Reshaping a nanobody against a YpoC-like protein

One leucine on the target, a YpoC-like domain-containing protein, meets two loops of the starting nanobody at once. It sits where a target loop turns into a helix, and it offers both a hydrophobic side chain and a backbone that can hydrogen-bond.

Target sequence: MQAEEWFSMKETELDKLADSKHLHQEEGVQLIAEYRIALLEMMFEINDRRTVNLSELSELEYKPLNVVERVDYFSQNKFHFMRYQQMKTMRQELKKLKAVMEIRKKRKI

Starting nanobody: QVQLQESGGGLVMTGGSLRLSCAVSGRTASTYDMAWFRQAPGKEREFVSGMPAGTRIIYSADSVKDRFTISRDKTKNTVYLQMNSLKPEDTAVYYCAAGKNSADIFNTGAEEFDYWGQGTQVTVSS

Predicted structure:
Amino acid sequence: MQAEEWFSMKETELDKLADSKHLHQEEGVQLIAEYRIALLEMMFEINDRRTVNLSELSELEYKPLNVVERVDYFSQNKFHFMRYQQMKTMRQELKKLKAVMEIRKKRKI
Amino acid sequence: QVQLQESGGGLVMTGGSLRLSCAVSGRTASTYDMAWFRQAPGKEREFVSGMPAGTRIIYSADSVKDRFTISRDKTKNTVYLQMNSLKPEDTAVYYCAAGKNSADIFNTGAEEFDYWGQGTQVTVSS
């Protein structure tokens, strides 16, 4: 499954739970955790890092602004609606960063 | 039930390196939240580094994040702690821990871990 398709499918599920105010329940918390894992893996993959070592967040070449504080916020088991909305925002930022990374790779080759 | 056996502790000079191993038996280590804790004399057991079940994510306490790295070898069912740039304040008994019914990622409380090894002593001399 393509990463874009995976995110789109999970956002459909999570948006339904957000609309029905069920994000705080077991299914919602689990889906948020899965989404967060995928988001972090995407961020590190853009930087050619196989291991997602959270101690390396500030060292990433291609990273969102305030990445350390935002990841700390996402990683708390609370504020489920807000952290999900903010994770969707970060996903869009990562798409733009991936495009920047790909442009820079072409210039170096 | 899962059983944990630490090894690799010992005496090392300041600035040195050491790799701790945690052999996991009875169950597959990747199905547990795995962590290293340490306890210095007269202090409470404190979190060092962790790896949530089923992920490629690792996280560490601020005091060691640039120096210590947790890792896993699936073929040996073993978890490691690579310790670099060791300091005298790193002197402690190091424990491997496993949590079965993990909550969200980044558990750092000892109470969130159900299974513990016996510990291995690390002593860092000046």

Every structure and binding outcome here is computed, and nothing is measured. Numbering runs sequentially along each chain rather than by an antibody scheme. The leucine is target L54, reached by nanobody I57 and I58 in the CDR2 loop and F106 in CDR3. Each candidate carries replacements in the nanobody and is compared with the parent, the best design so far.

1. In CDR2, R56 forms a salt bridge with target E41 and hydrogen bonds to the backbone of target R50 and V52. I58 rests on target T51 and N53, pairing its backbone with V52 and L54. Could R56V/I58L boost affinity? No, predicted binding falls sharply. The model cannot place this candidate reliably. Losing the salt bridge is a plausible cause, but the two replacements are not separated.

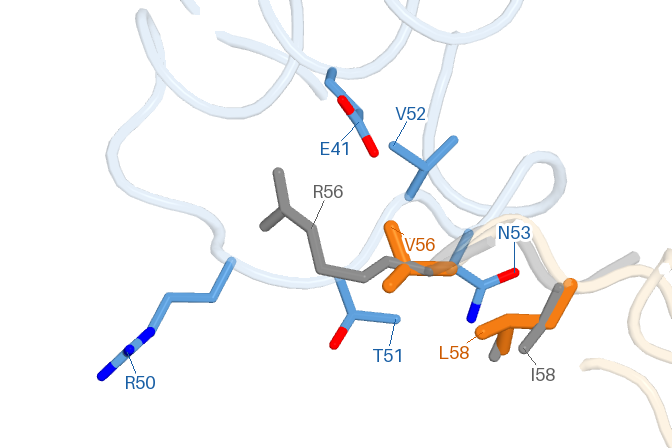
R56V/I58L near target E41, R50, T51, V52 and N53, with old side chains gray, new ones orange and target residues blue. The close-ups each come from a single predicted structure, whose polar contacts are dashed; only those that persist from model to model count as bonds in the text.

2. Y59 in CDR2 only grazes target L54, while F106 lies against target L54 and S75. True or false: Y59D/F106Y strengthens binding. False; modelled binding gets much weaker, and no dependable complex emerges. Both replacements add polarity near a leucine, which may be costly.

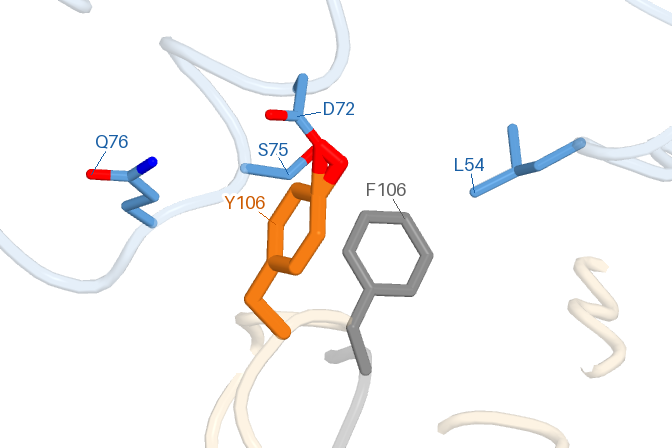
F106Y beside target L54, D72, S75 and Q76.

3. S102 in CDR3 has no lasting contact with the target. Is S102T a gain-of-affinity replacement? No, predicted affinity is about the same. Threonine finds no steady partner either, so its extra methyl group probably has little to act on in this parent.

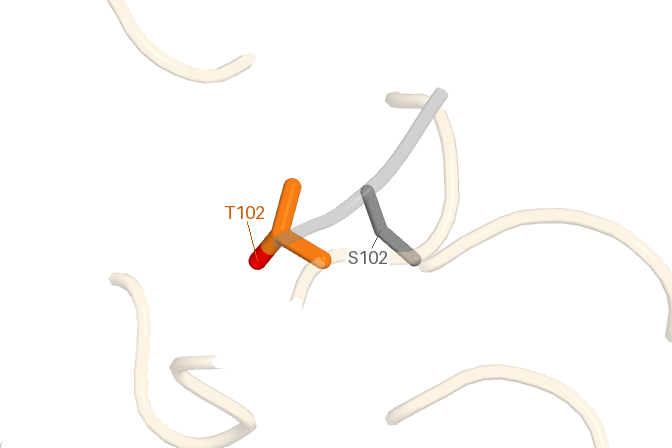
S102T, with no target residue near enough to draw.

4. R56 reaches target E41 with its positive charge and also bonds to the backbone of target R50 and V52. What is the predicted effect of R56L on binding? Negative. The loss is large, and the docking becomes uncertain. Leucine offers neither charge nor side-chain hydrogen bonds, suggesting that this parent's arrangement relies on polar contacts here.

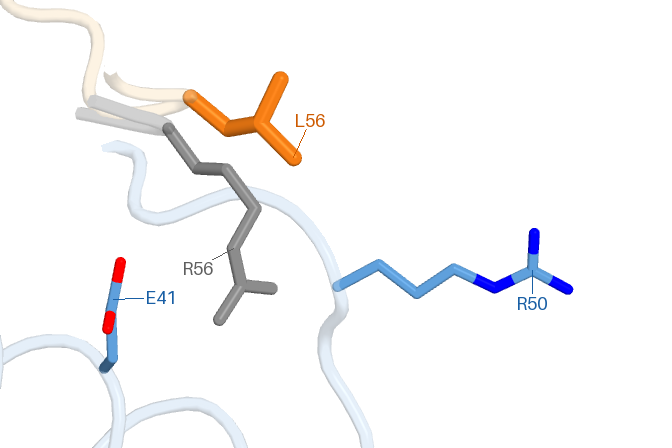
R56L next to target E41 and R50.

5. I58 lies along the target loop at T51 and N53, and F106 touches target L54 and S75. Could I58Y/F106Q tighten binding? No, it is expected to reduce binding greatly. No trustworthy binding mode appears. Tyrosine may crowd the backbone pairing, and glutamine gives up a hydrophobic ring; either could be responsible.

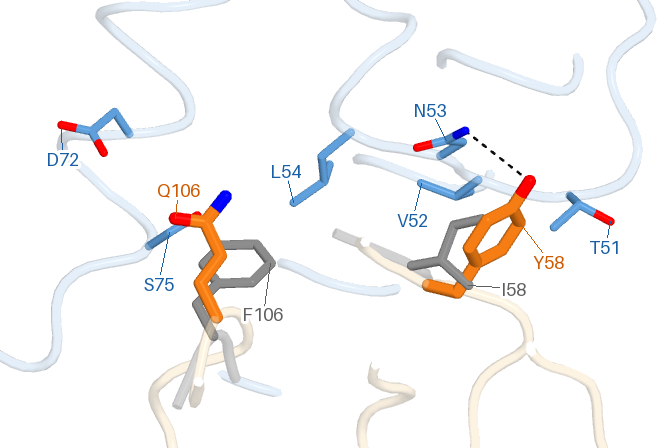
I58Y/F106Q among target T51, V52, N53, L54, D72 and S75.

6. I57 nestles among target I37, V52 and L54, while I105 in CDR3 brushes target R36 and S75. True or false: I57K/I105T improves binding. False; computed binding is far weaker, with no clear placement. A charged lysine would suit that hydrophobic patch poorly, although I105T may share the blame.

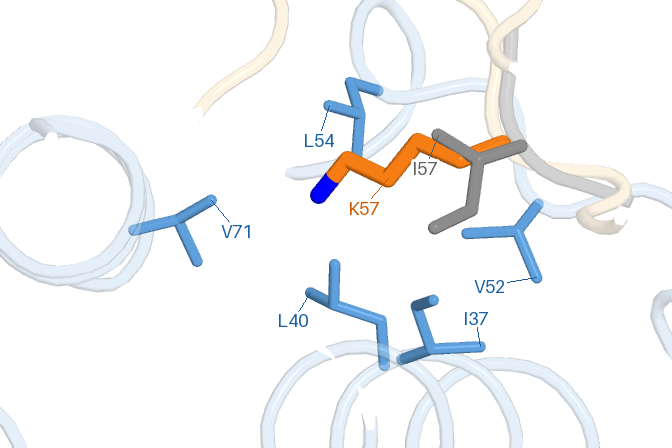
I57K laid onto the parent's pose, near target I37, L40, V52, L54 and V71.

7. I58 contacts target T51 and N53, and D104 in CDR3 leans on target N77 while forming a salt bridge with target R83. Does I58W/D104Y bring a gain in affinity? No, predicted affinity drops steeply, and the complex is unresolved. The large rings may be hard to accommodate, and tyrosine cannot keep the salt bridge.

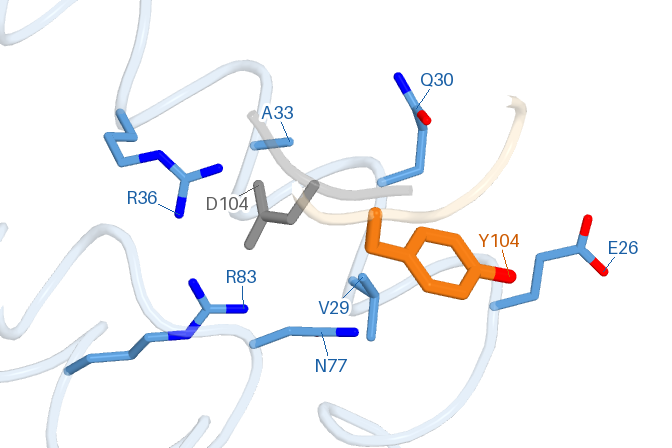
D104Y overlaid on the parent's pose, with nearby target residues including A33, R36, N77 and R83.

8. The ring of F106 meets target L54 and S75. What is F106L expected to do to binding? Nothing much. Leucine keeps the contact with target S75 but not L54, and nanobody D104 loses its salt bridge to target R83. Apparently neither the ring nor that bridge is essential. The parent stays as it is.

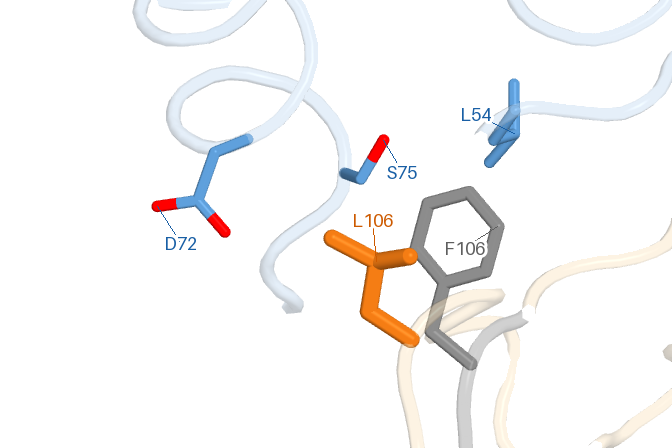
F106L beside target L54, D72 and S75.

9. I57 occupies the patch formed by target I37, V52 and L54, and D104 engages target N77 and R83. Could I57E/D104N raise affinity? No, binding is predicted to weaken. The structure is too uncertain to read contacts from. A carboxylate among hydrophobic side chains is a likely burden, though the charge removed from D104 could also matter.

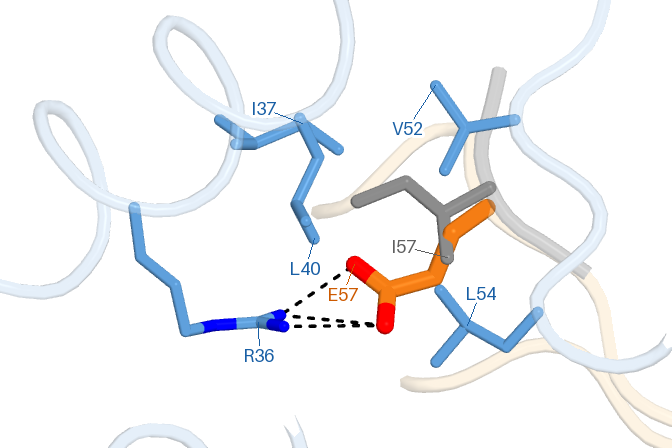
I57E amid target R36, I37, L40, V52 and L54.

10. I57 fits against target I37, V52 and L54, whereas I105 only skims target R36 and S75. True or false: I57L/I105L strengthens binding. False; predicted binding is much poorer, and the nanobody has no settled position. Both replacements preserve size and hydrophobicity, so side-chain branching probably matters at one or both positions.

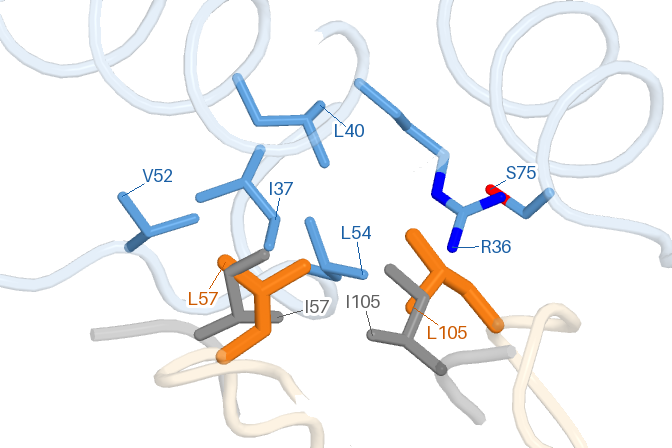
I57L/I105L with target R36, I37, L40, V52, L54 and S75.

11. I58 pairs with the target backbone at V52 and L54, and I105 sits at the fringe of target R36 and S75. Is I58Y/I105E a gain-of-affinity pair? No, modelled affinity is greatly reduced, with no convincing complex. Every candidate that alters I58 has fared badly, hinting that isoleucine suits this stretch, but each also carries another replacement.

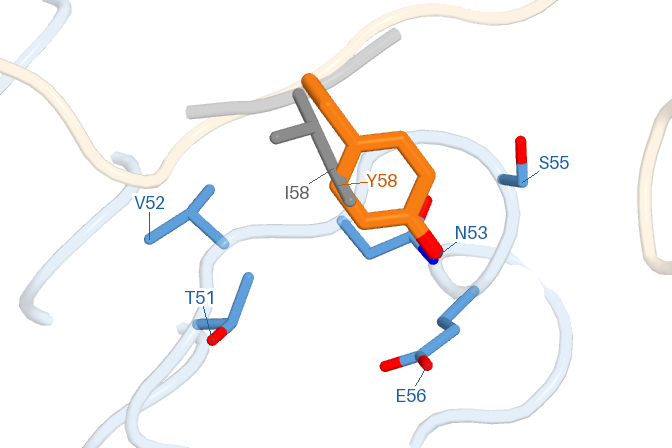
I58Y superimposed on the parent's pose, near target T51, V52, N53, S55 and E56.

12. A103 in CDR3 makes no consistent contact with the target. What is the predicted effect of A103G? Positive. The gain is large, and this candidate becomes the parent. The G103 backbone hydrogen-bonds to target R36, and D104 trades its salt bridge with target R83 for a hydrogen bond to the backbone of target N77. In the framework, S60 gains a backbone hydrogen bond to target S55, and K65 a salt bridge with target E59. Meanwhile R56 loses its bonds to target R50 and V52. Glycine permits backbone angles that alanine resists, which may let CDR3 settle closer and shift the whole interface.

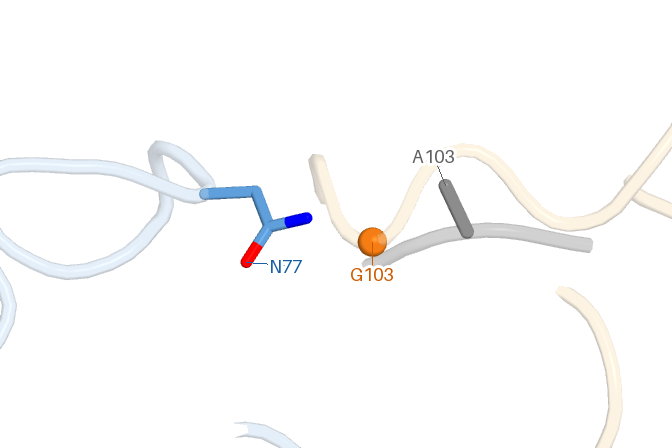
A103G close to target N77.

13. D104 now bonds to the backbone of target N77. I105 presses against target R36, L54 and S75, and pairs backbones with S75. Could D104Q/I105E boost affinity? No, a large loss of binding is predicted, and the placement is unreliable. Glutamate might seem a partner for target R36, but it would also bring charge toward L54, while glutamine may overshoot the hydrogen bond.

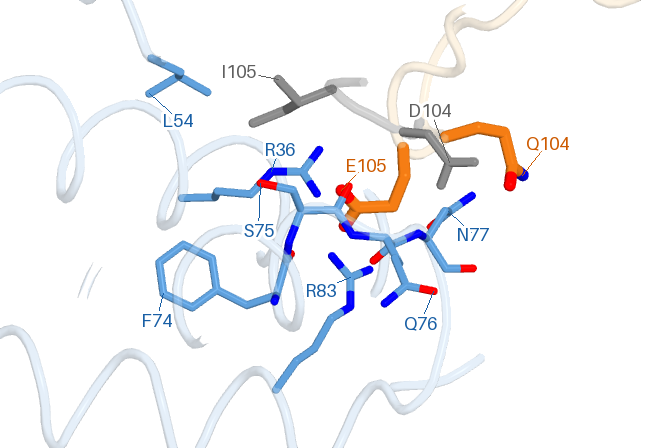
D104Q/I105E laid onto the parent's pose, with target residues including R36, L54, S75, N77 and R83.

14. In this parent, the S102 backbone hydrogen-bonds to target N77. True or false: S102K strengthens binding. False; computed binding gets far weaker. Lysine finds no steady contact. The framework's hydrogen bond to target S55 and salt bridge to E59 disappear, I105 leaves target L54, and R56 regains its bonds to target R50 and V52. The long, charged side chain seems to push the complex back toward its starting arrangement.

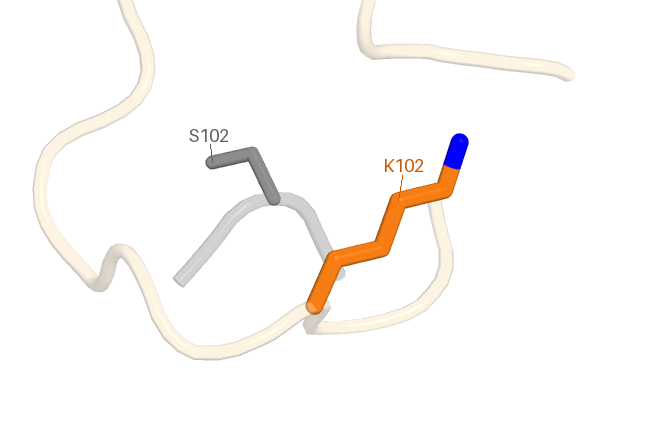
S102K, with no target residue within drawing distance.

15. R56 by now only grazes target V52, while S102 holds target N77 through its backbone. Is R56N/S102T a gain-of-affinity pair? Yes, predicted affinity improves greatly, and both replacements join A103G in the parent. N56 still just grazes target V52, and T102 keeps the bond to target N77, so the contacts do not explain the gain. A compact polar residue may suit a place where arginine has become idle, or threonine may steady the rearranged loop. Neither can take sole credit, since S102T alone is tested only in a different parent.

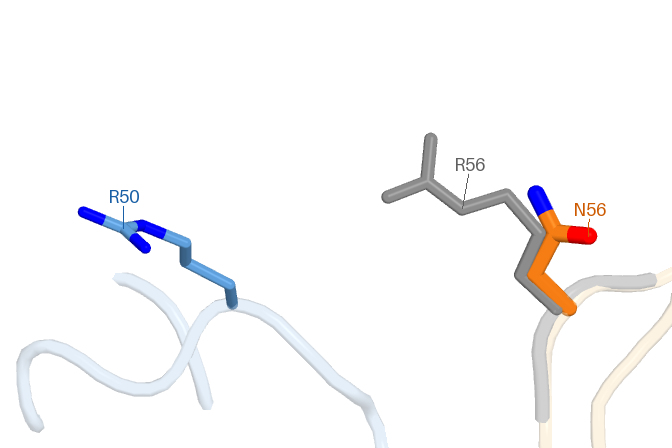
R56N beside target R50.

16. T31 in CDR1 has no regular target contact, while I105 lies against target R36, L54 and S75. What is the modelled effect of T31S/I105L on binding? Neutral. S31 stays unengaged, and L105 keeps the same contacts, including the backbone bond to target S75. The parent is retained. This tolerance points toward I57L as the trouble in candidate 10, although the parent differs there.

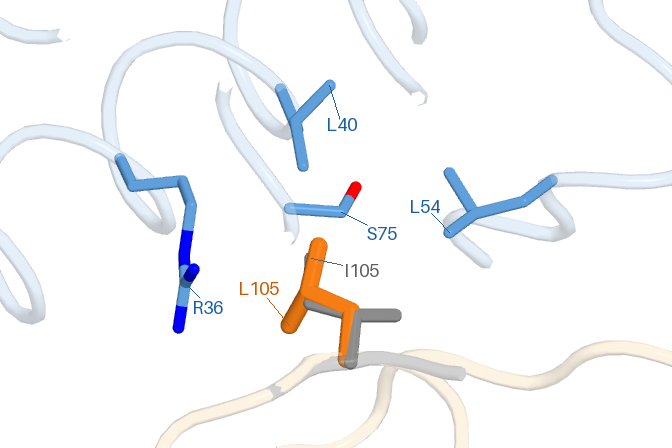
I105L among target R36, L40, L54 and S75.

17. I57 spans target I37, V52 and L54. Could I57V improve affinity? No, predicted binding falls a long way. Valine still touches target V52 and L54 but no longer reaches I37. It has the same branching as isoleucine and is one carbon shorter, so reaching across the whole patch appears to matter.

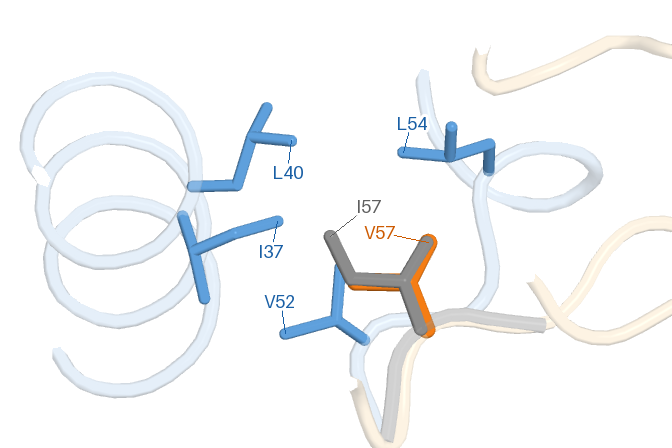
I57V facing target I37, L40, V52 and L54.

18. The side chain of D104 hydrogen-bonds to the backbone of target N77. True or false: D104G strengthens binding. False; binding is expected to be much weaker, and no reliable docking remains. Glycine removes the bonding group and, directly after G103, may leave the loop too flexible.

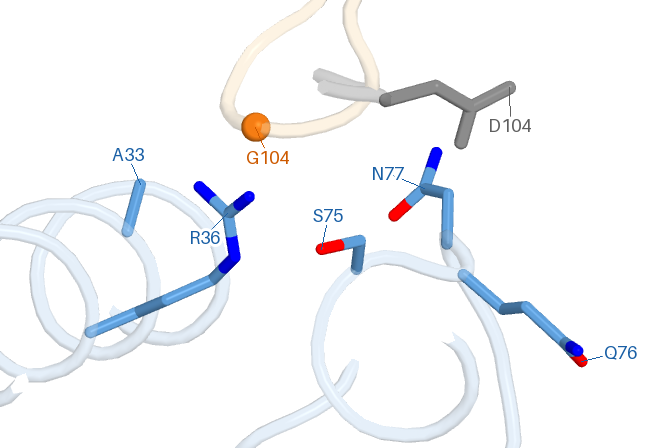
D104G near target A33, R36, S75, Q76 and N77.

19. Nanobody G54 in CDR2 lightly touches target I37, and D104 holds the backbone of target N77. Does G54E/D104E bring a gain in affinity? No, predicted affinity is far lower, and the complex is poorly defined. Glutamate keeps the charge at position 104 but may be too long for the hydrogen bond. A charged side chain near target I37 could equally be the cause.

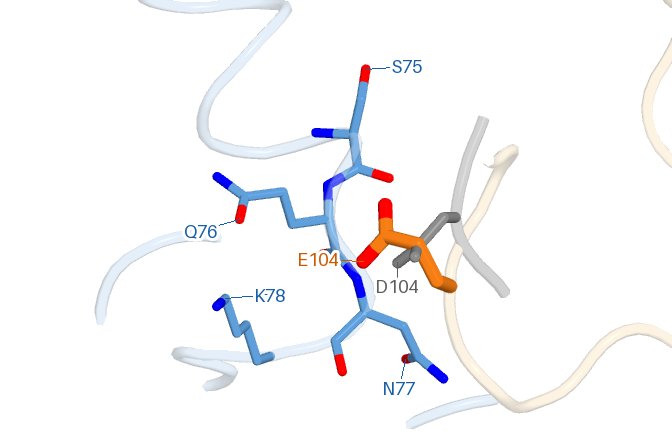
D104E overlaid on the parent's pose, beside target S75, Q76, N77 and K78.

The best design overall is candidate 15, which carries R56N/S102T/A103G. It is predicted to bind far better than the starting nanobody, and its interface is modelled with confidence.

Final nanobody: QVQLQESGGGLVMTGGSLRLSCAVSGRTASTYDMAWFRQAPGKEREFVSGMPAGTNIIYSADSVKDRFTISRDKTKNTVYLQMNSLKPEDTAVYYCAAGKNTGDIFNTGAEEFDYWGQGTQVTVSS

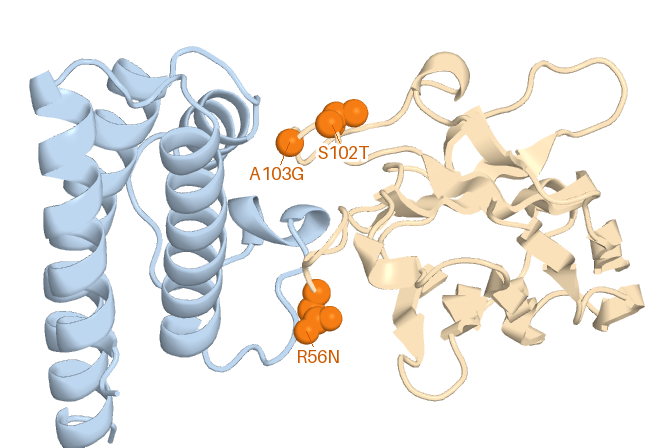
The whole final complex, with the target pale blue, the nanobody pale orange and the side chains changed by R56N/S102T/A103G as orange spheres.

The predictions favor a binder that covers the hydrophobic surface around target L54 and hydrogen-bonds to the nearby backbone. In CDR2, that means isoleucine at position 57, reaching target I37, V52 and L54, with T55 also resting on target I37. I58 pairs with the backbone of target V52 and L54 and is best kept, though it is never changed alone. Position 56 depends on context: arginine's polar contacts appear useful in the starting arrangement, while asparagine serves in the final one. Framework S60 and K65 extend the interface to target S55 and E59.

In CDR3, the predictions favor a small polar residue at 102, glycine at 103 and aspartate at 104, which together hydrogen-bond to target R36 and N77. Hydrophobic side chains follow, with some latitude: isoleucine or leucine at 105, and phenylalanine or, at least in the starting design, leucine at 106.

They argue against shortening I57, placing lysine at 102, removing the D104 side chain, or using leucine at 56 while arginine is engaged. Less certainly, because these changes come only in pairs, they also disfavor charge at nanobody positions 54, 57, 59 and 105, large rings at 58, longer side chains at 104 and added polarity at 106.